# Nanobody mutations against the Co2+/Mg2+ efflux protein ApaG

Target, ApaG from a Flavobacteriales bacterium: MESLTTEGVEVTVKNNFEEELSDPTKPEFIFSYQISIKNDNNYPIQLLSRKWFVFDSKGDHYEVEGNGVIGKQPKLNPENSHKYESGTSLTSPIGRMRGYYIMENMISKEKFKVYIPEFDLIAPFVLN

Starting nanobody binder (both chains numbered sequentially): EVQLVESGGGLVQAGGSLRLSCVASGIPSFKLTHAWYRQPPGNERDWVATIALETTDYADSVKGRFTVSRDNAKNTLYLQMNSLEPEDTATYYCWDDNNQIWGQGTLVTVSS

Predicted structure:
Amino acid sequence: MESLTTEGVEVTVKNNFEEELSDPTKPEFIFSYQISIKNDNNYPIQLLSRKWFVFDSKGDHYEVEGNGVIGKQPKLNPENSHKYESGTSLTSPIGRMRGYYIMENMISKEKFKVYIPEFDLIAPFVLN
Amino acid sequence: EVQLVESGGGLVQAGGSLRLSCVASGIPSFKLTHAWYRQPPGNERDWVATIALETTDYADSVKGRFTVSRDNAKNTLYLQMNSLEPEDTATYYCWDDNNQIWGQGTLVTVSS
Repeated sequence: MESLTTEGVEVTVKNNFEEELSDPTKPEFIFSYQISIKNDNNYPIQLLSRKWFVFDSKGDHYEVEGNGVIGKQPKLNPENSHKYESGTSLTSPIGRMRGYYIMENMISKEKFKVYIPEFDLIAPFVLN
Repeated sequence: EVQLVESGGGLVQAGGSLRLSCVASGIPSFKLTHAWYRQPPGNERDWVATIALETTDYADSVKGRFTVSRDNAKNTLYLQMNSLEPEDTATYYCWDDNNQIWGQGTLVTVSS
């Protein structure tokens, strides 16, 4: 579990290897991740978009960018949290993800980046 | 190359049902995050439903009437639409979140 706070917004990430969804012979290595976003500011914010940088140990780099998360642009009042789960697929059993959200202060209309803590994607069998 | 093709749209009377399909090709990881969106005539594209791993979620306007599901062996995403209303009239789009790809859409028209 990794955590990072940017401009009063705390992002926490937990990830798992999904063995039952994975197939090493294709190859296909599926990882799930759960994200919690908490607004510690005294003003409401809205998540507008996300950008992910995905690294595969075979040297591949992927970028994923889009509006919202899981079809939503959640609005977070002070002290509220938003949680969601998603996943990624690698062609190797080792990789890494990092990224950021674009948030909007709903009072000032100012946009700002909120960083997602970098986390490793490691299939357990790689550790021996 | 990843491609998404929707089907199953058509004309249906209010209160009726339709099942939309979205067939995917070229992806090894069709098991992740996929969604349905709809675009009513003259309006923006609105989120309808998402399936992510084992979790589903729905827009408030369709909860209890629409069900998203998938068959990973066939690389097919489904949207079962029940109790259709004229306000459900739209072009429905399949979305693959991980590959960032839209389908071409299928038109649903609900007559009163």

All structures and binding effects described here were computed, and none should be taken as an experimental measurement.

## T33->P and L53->V

T33->P in CDR1 and L53->V in CDR2 together gave a predicted gain in affinity. Binder T33 had hydrogen-bonded to target S86, whereas proline rested against both S86 and I70. The shorter V53 kept target S32 and exchanged E85 for E18. Neighboring binder residues A52 and E54 picked up E85, while binder S29 lost its hydrogen bond to target E28.

Proline may have supplied a compact nonpolar surface and a stiffer loop, but neither mutation was tested alone. This mutant became the working design.

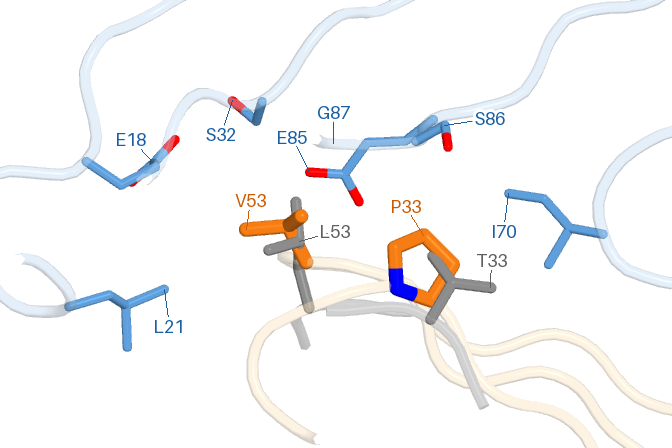
T33->P and L53->V near target E18, S32, I70, E85 and S86, with old side chains in gray, new ones in orange and target residues in blue. Each close-up shows one of several predicted models, with close polar atoms joined by dashes; the text goes by what most predictions agree on, which may be fewer bonds.

## E54->V and D97->S

Combining E54->V in CDR2 with D97->S in CDR3 left predicted affinity about the same. Valine removed a negative charge beside target E18 and kept the backbone hydrogen bond to target E85. Serine retained a backbone hydrogen bond to target R50 but gave up the salt bridge to it and the contact with I70. Either both changes mattered little or their effects cancelled. The working design was unchanged.

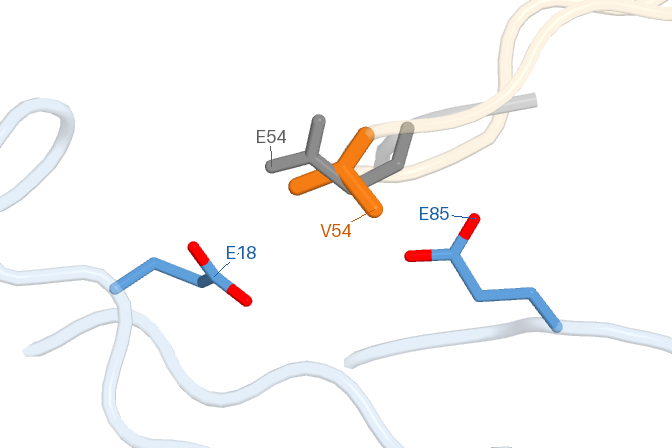
E54->V beside target E18 and E85.

## K31->Q and D97->N

K31->Q in CDR1, paired with D97->N, was expected to reduce affinity. Glutamine preserved the hydrogen bond to the backbone of target L21 and removed the like charge near K26, but lost the salt bridge to E28 and the contact with I30. Asparagine hydrogen-bonded to target R50 without pairing with its charge. Since the serine mutant had tolerated losing that salt bridge, K31->Q was the likelier cause, though this was not isolated. Neither mutation was kept.

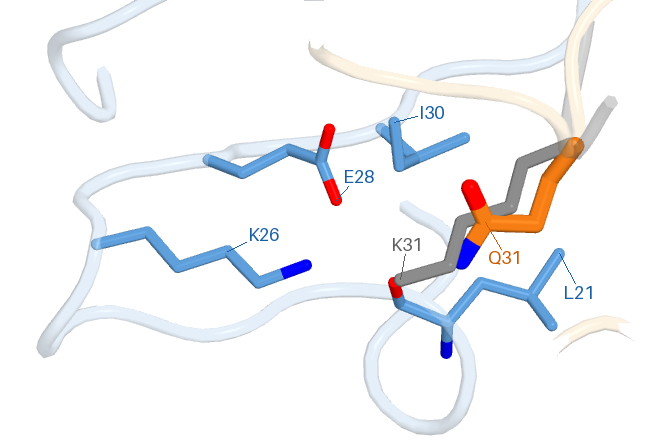
K31->Q among target L21, K26, E28 and I30.

## D57->F

D57->F in CDR2 produced a predicted loss. Aspartate had formed a salt bridge with target K72, while the aromatic ring lay against target I70 instead. The added hydrophobic contact apparently could not replace the charge pair, so D57 stayed.

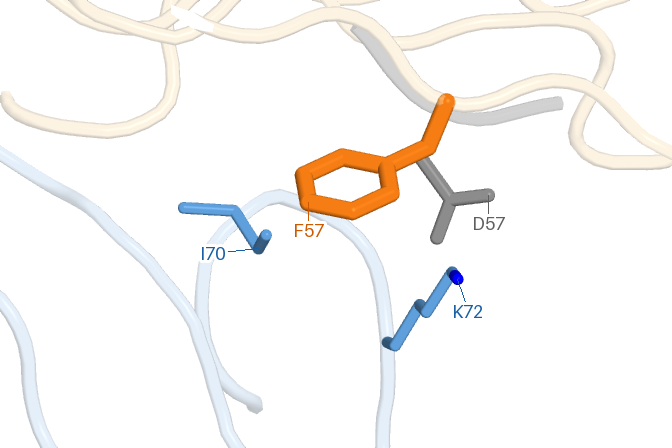
D57->F with target I70 and K72.

## P33->L

A large predicted loss followed P33->L. Leucine touched the same target residues as proline, I70 and S86, so the contacts did not explain the result. The bulkier side chain may have fitted poorly, or CDR1 may have needed proline's backbone restraint. The working design kept P33.

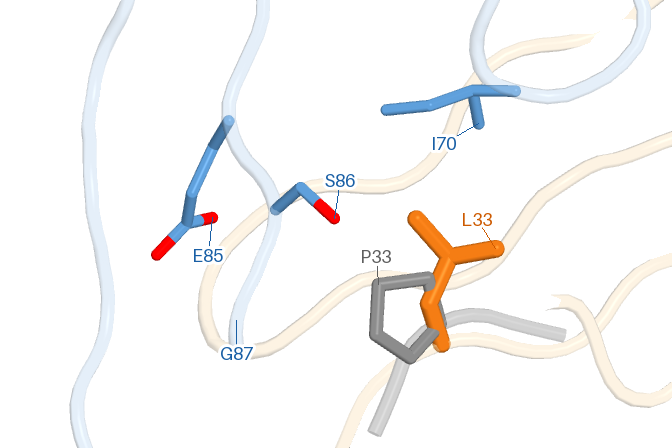
P33->L near target I70, E85, S86 and G87.

## A35->V and E54->V

A35->V in CDR1, together with E54->V, was expected to enhance affinity. Alanine had made no consistent contact, but valine reached target I70 and G71, plausibly filling space beside that loop. V54 again removed the like charge near target E18 while holding the backbone hydrogen bond to E85. Both mutations entered the working design, with their separate contributions unresolved at this point.

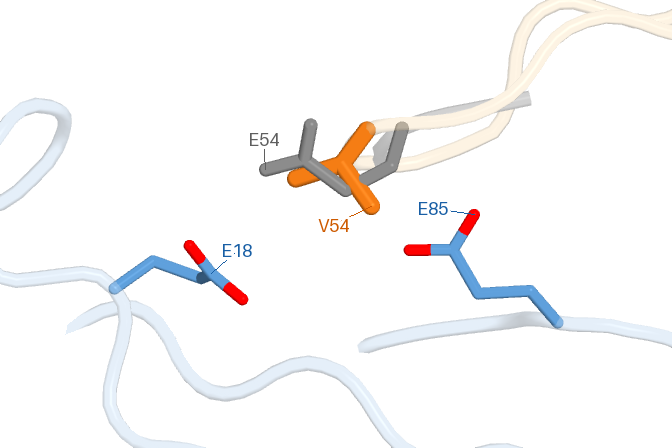
E54->V next to target E18 and E85.

## P33->L with V35 and V54 in place

In the updated working design, P33->L was expected to reduce affinity sharply. Leucine still met target I70 and S86, but binder V35 and D97 both lost contact with I70, and binder V54 lost target E18. This suggested that leucine disturbed the fit of the surrounding residues. P33 was retained.

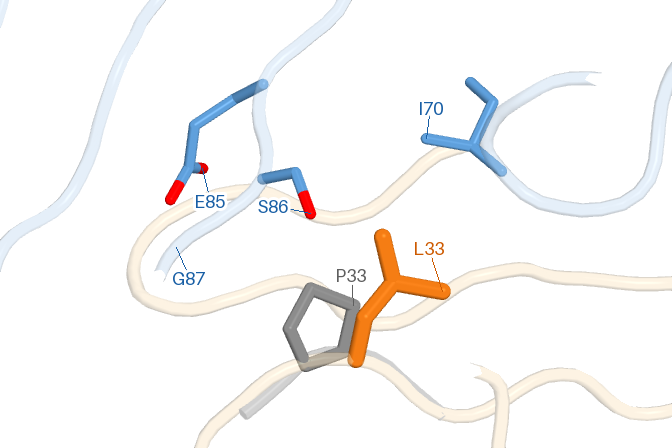
P33->L with target I70, E85, S86 and G87 around it.

## P28->K and D97->R

The pairing of P28->K in CDR1 with D97->R brought a predicted loss. Binder position 28 only grazed target E28 with either side chain, so lysine found no charge partner. Arginine hydrogen-bonded to target Y33 and S86, but replaced the salt bridge to R50 with a like charge. Binder T50 also lost its hydrogen bond to the backbone of target I70. Repulsion from R50 was a plausible cause, although removing the proline could have contributed. The mutant was dropped.

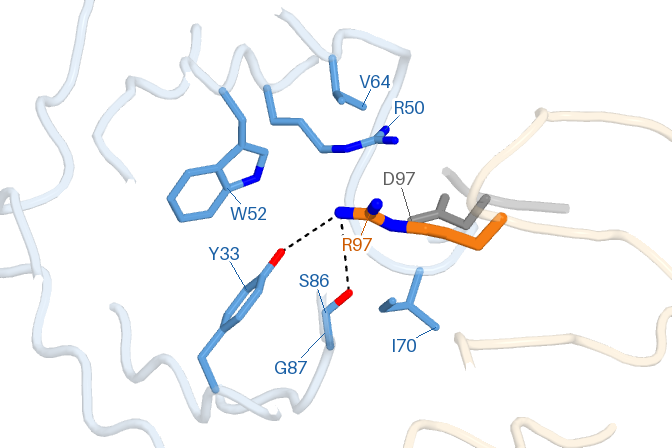
D97->R among target Y33, R50, I70 and S86.

## V35->G and N98->D

V35->G with N98->D in CDR3 was expected to reduce affinity. Glycine gave up valine's contacts with target I70 and G71, which binder W95 now touched. D98 settled against target V64 without forming a salt bridge to R50. Lost packing, a looser backbone or an unpaired charge could each have been responsible. The working design stood.

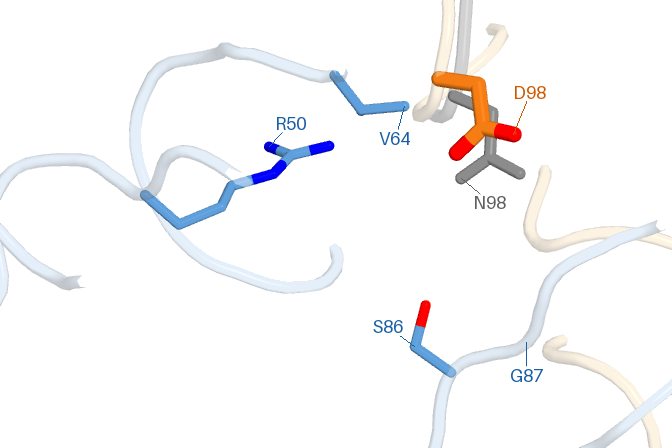
N98->D near target R50, V64, S86 and G87.

## S29->T and V53->L

Predicted affinity hardly moved with S29->T in CDR1 and V53->L. Serine had only brushed target E28, and threonine only brushed target S89. Leucine extended beyond target S32 to L21, S86 and G87, while binder K31 lost target I30 and binder V54 lost target E18. Broader contact at one position thus did not improve the whole interface, and neither mutation was carried forward.

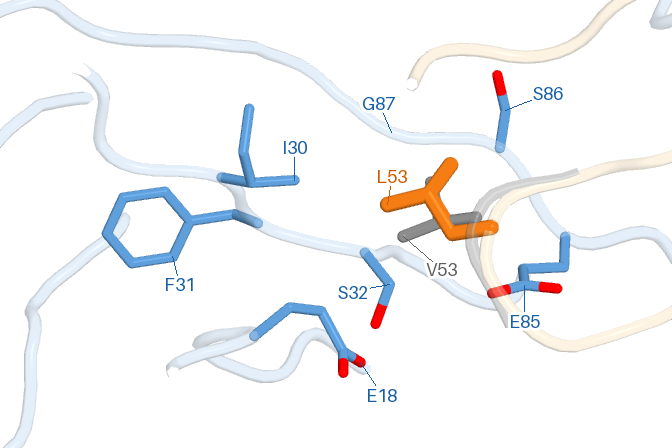
V53->L with target S32, S86, G87 and their neighbors.

## K31->P and A52->Y

K31->P and the CDR2 mutation A52->Y led to a predicted loss. Proline stayed against target L21 and I30 but lost the hydrogen bond to the L21 backbone and the salt bridge to E28. Tyrosine kept target E85 and reached I70. Meanwhile, binder V35, Y37 and T50 lost interactions with the target's I70–G71 segment, which the large ring may have crowded. Either mutation could have accounted for the result, and both were discarded.

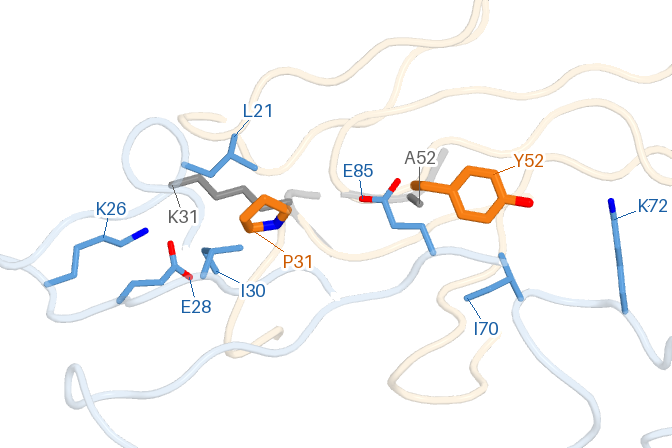
K31->P and A52->Y with target L21, E28, I30, I70 and E85.

## V54->E

Reverting with V54->E made no appreciable difference to predicted affinity. Glutamate restored the like charge near target E18 but kept the backbone hydrogen bond to E85, suggesting that the backbone mattered more here than the side chain. Because this mutant still carried V35, it also pointed to A35->V as the source of the earlier paired gain. V54 remained in the working design.

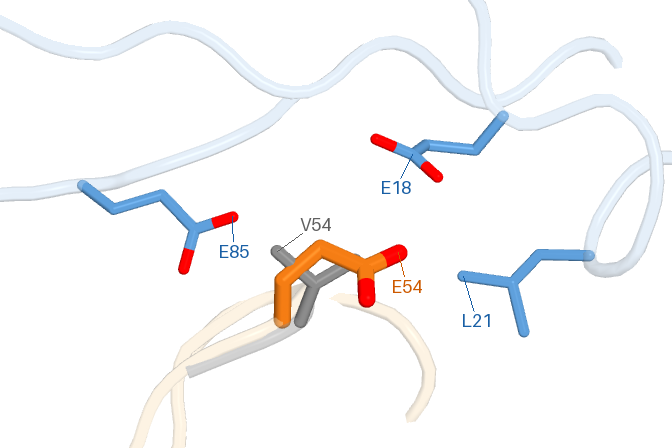
V54->E near target E18, L21 and E85.

## S29->N

S29->N yielded a predicted gain. Serine had scarcely reached target E28, whereas asparagine lay against target S89 and hydrogen-bonded to it. Binder V53 also gained a backbone hydrogen bond to target E85. The longer amide probably bridged a gap that serine and threonine had left open. This mutant became the working design.

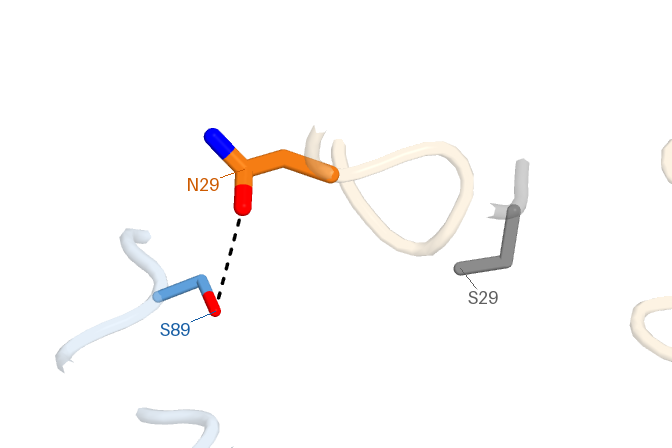
S29->N beside target S89, with the old binder superimposed on the new pose.

## T55->S

T55->S in CDR2 was expected to leave affinity essentially unchanged. Serine preserved both backbone and side-chain hydrogen bonding to target E85, although binder positions 54 and 55 no longer packed against it. Threonine's methyl group therefore appeared dispensable. The working design kept T55.

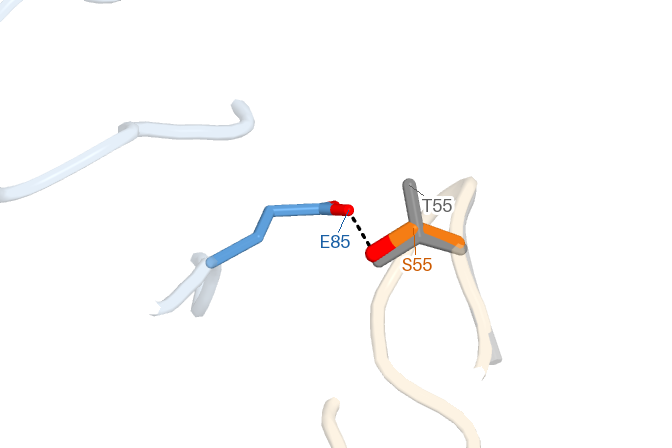
T55->S beside target E85.

## L32->E and D97->Q

Together, L32->E in CDR1 and D97->Q caused a large predicted loss. Leucine had covered target G87 and T88. Glutamate kept T88 and hydrogen-bonded to the S89 backbone, but lost G87. Glutamine traded the salt bridge to target R50 for hydrogen bonds to S86 and the I70 backbone.

These new bonds may not have repaid the cost of stripping water from a carboxylate where leucine had sat. The two effects were not separated, and the mutant was set aside.

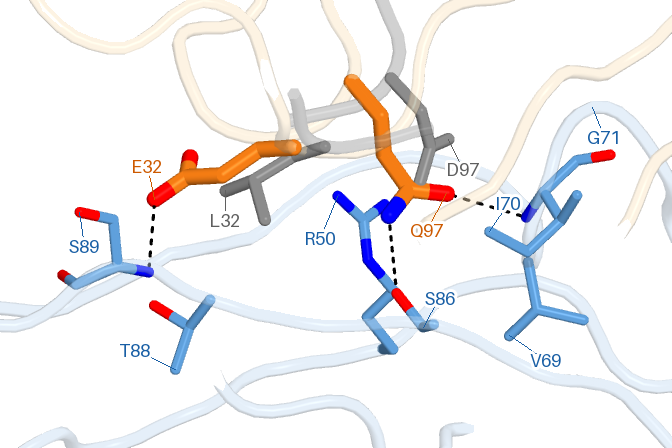
L32->E and D97->Q among target R50, I70, S86, T88 and S89.

## A52->P

A52->P was expected to reduce affinity greatly. Alanine had rested against target E85, which proline only skimmed. The disruption spread: binder N29 lost its hydrogen bond to target S89, binder V35 lost target G71, and binder T50 lost its bond to the target I70 backbone. Proline probably distorted CDR2 and shifted the binder, so A52 stayed.

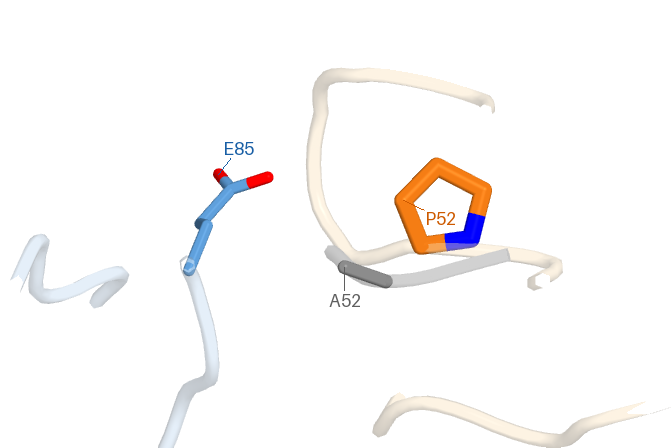
A52->P next to target E85.

## D97->I and N98->K

The CDR3 pair D97->I and N98->K resulted in a large predicted loss. Isoleucine kept target I70 but lost both the salt bridge and the backbone hydrogen bond to R50, the latter of which serine had preserved. Like the asparagine before it, K98 made only glancing contacts, now with target Y62 and S89. Releasing R50 while adding a positive charge nearby may explain the loss. Neither mutation was adopted.

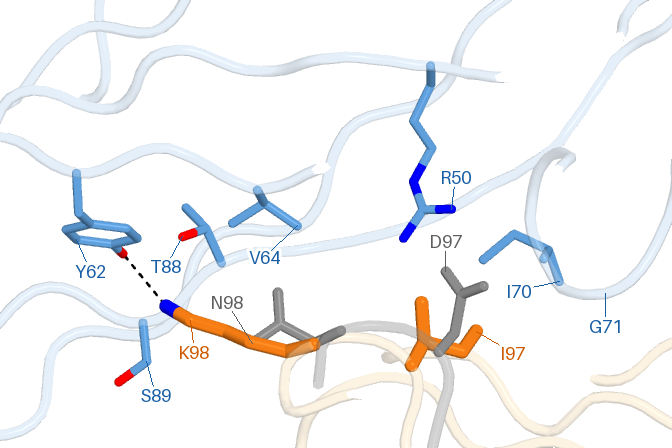
D97->I and N98->K with target R50, Y62, I70 and S89.

## V54->T

V54->T was neutral for predicted affinity. Threonine, similar in shape to valine, kept the contact with target E18 and the backbone hydrogen bond to E85, and added a side-chain bond to E85. That bond may simply have replaced one to water. The working design was unchanged.

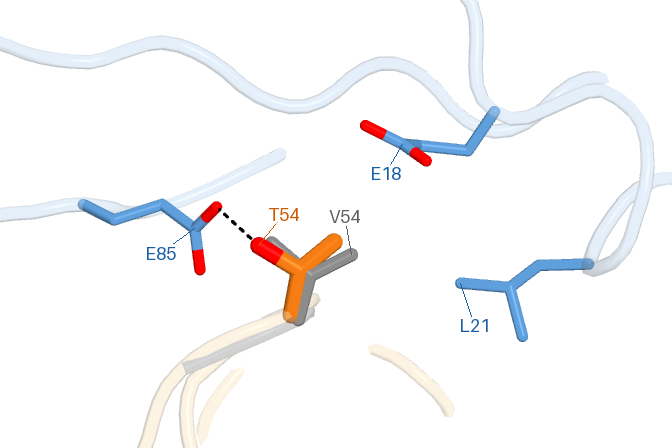
V54->T near target E18, L21 and E85.

## The final design

The best design carried S29->N, T33->P, A35->V, L53->V and E54->V, and showed a large predicted gain over the starting nanobody, with a confidently modelled interface.

Final sequence: EVQLVESGGGLVQAGGSLRLSCVASGIPNFKLPHVWYRQPPGNERDWVATIAVVTTDYADSVKGRFTVSRDNAKNTLYLQMNSLEPEDTATYYCWDDNNQIWGQGTLVTVSS

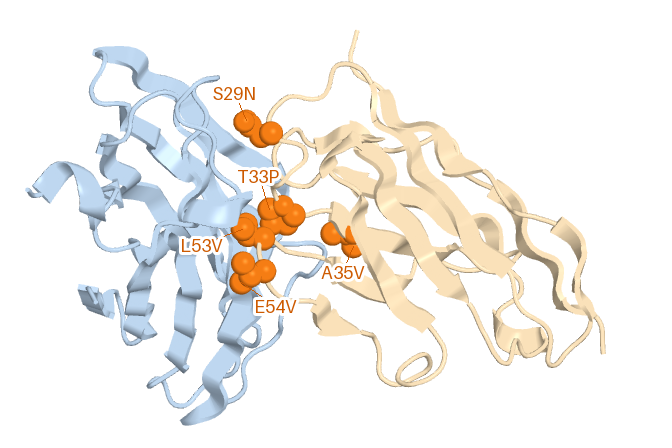
The final complex, with the target in pale blue, the binder in pale orange and side chains that differ from the start as orange spheres.

## What ApaG wants from a binder

The predictions favored compact nonpolar side chains against target I70 and G71, supplied by binder P33 and V35, with binder T50 hydrogen-bonding to the I70 backbone. Along the target's E85–S89 strand, they favored an amide at binder position 29 to reach S89, a small A52, and CDR2 backbone hydrogen bonds to E85. Binder L32 covered target G87 and T88, though it was never changed alone. Binder positions 53 to 55 tolerated the substitutions tried.

Among charge pairs, binder D57 with target K72 had the clearest support. Binder K31 with target E28 and binder D97 with target R50 also looked worth keeping, but that evidence came from double mutants, and one carrying S97 was tolerated.

The predictions argued most directly against leucine at binder position 33, proline at 52 and phenylalanine at 57. Less certainly, they disfavored glycine at 35, an acid at 32, tyrosine at 52 and positive charge near target R50. Additional contacts were no guarantee of a predicted gain, especially when they came at the expense of existing ones.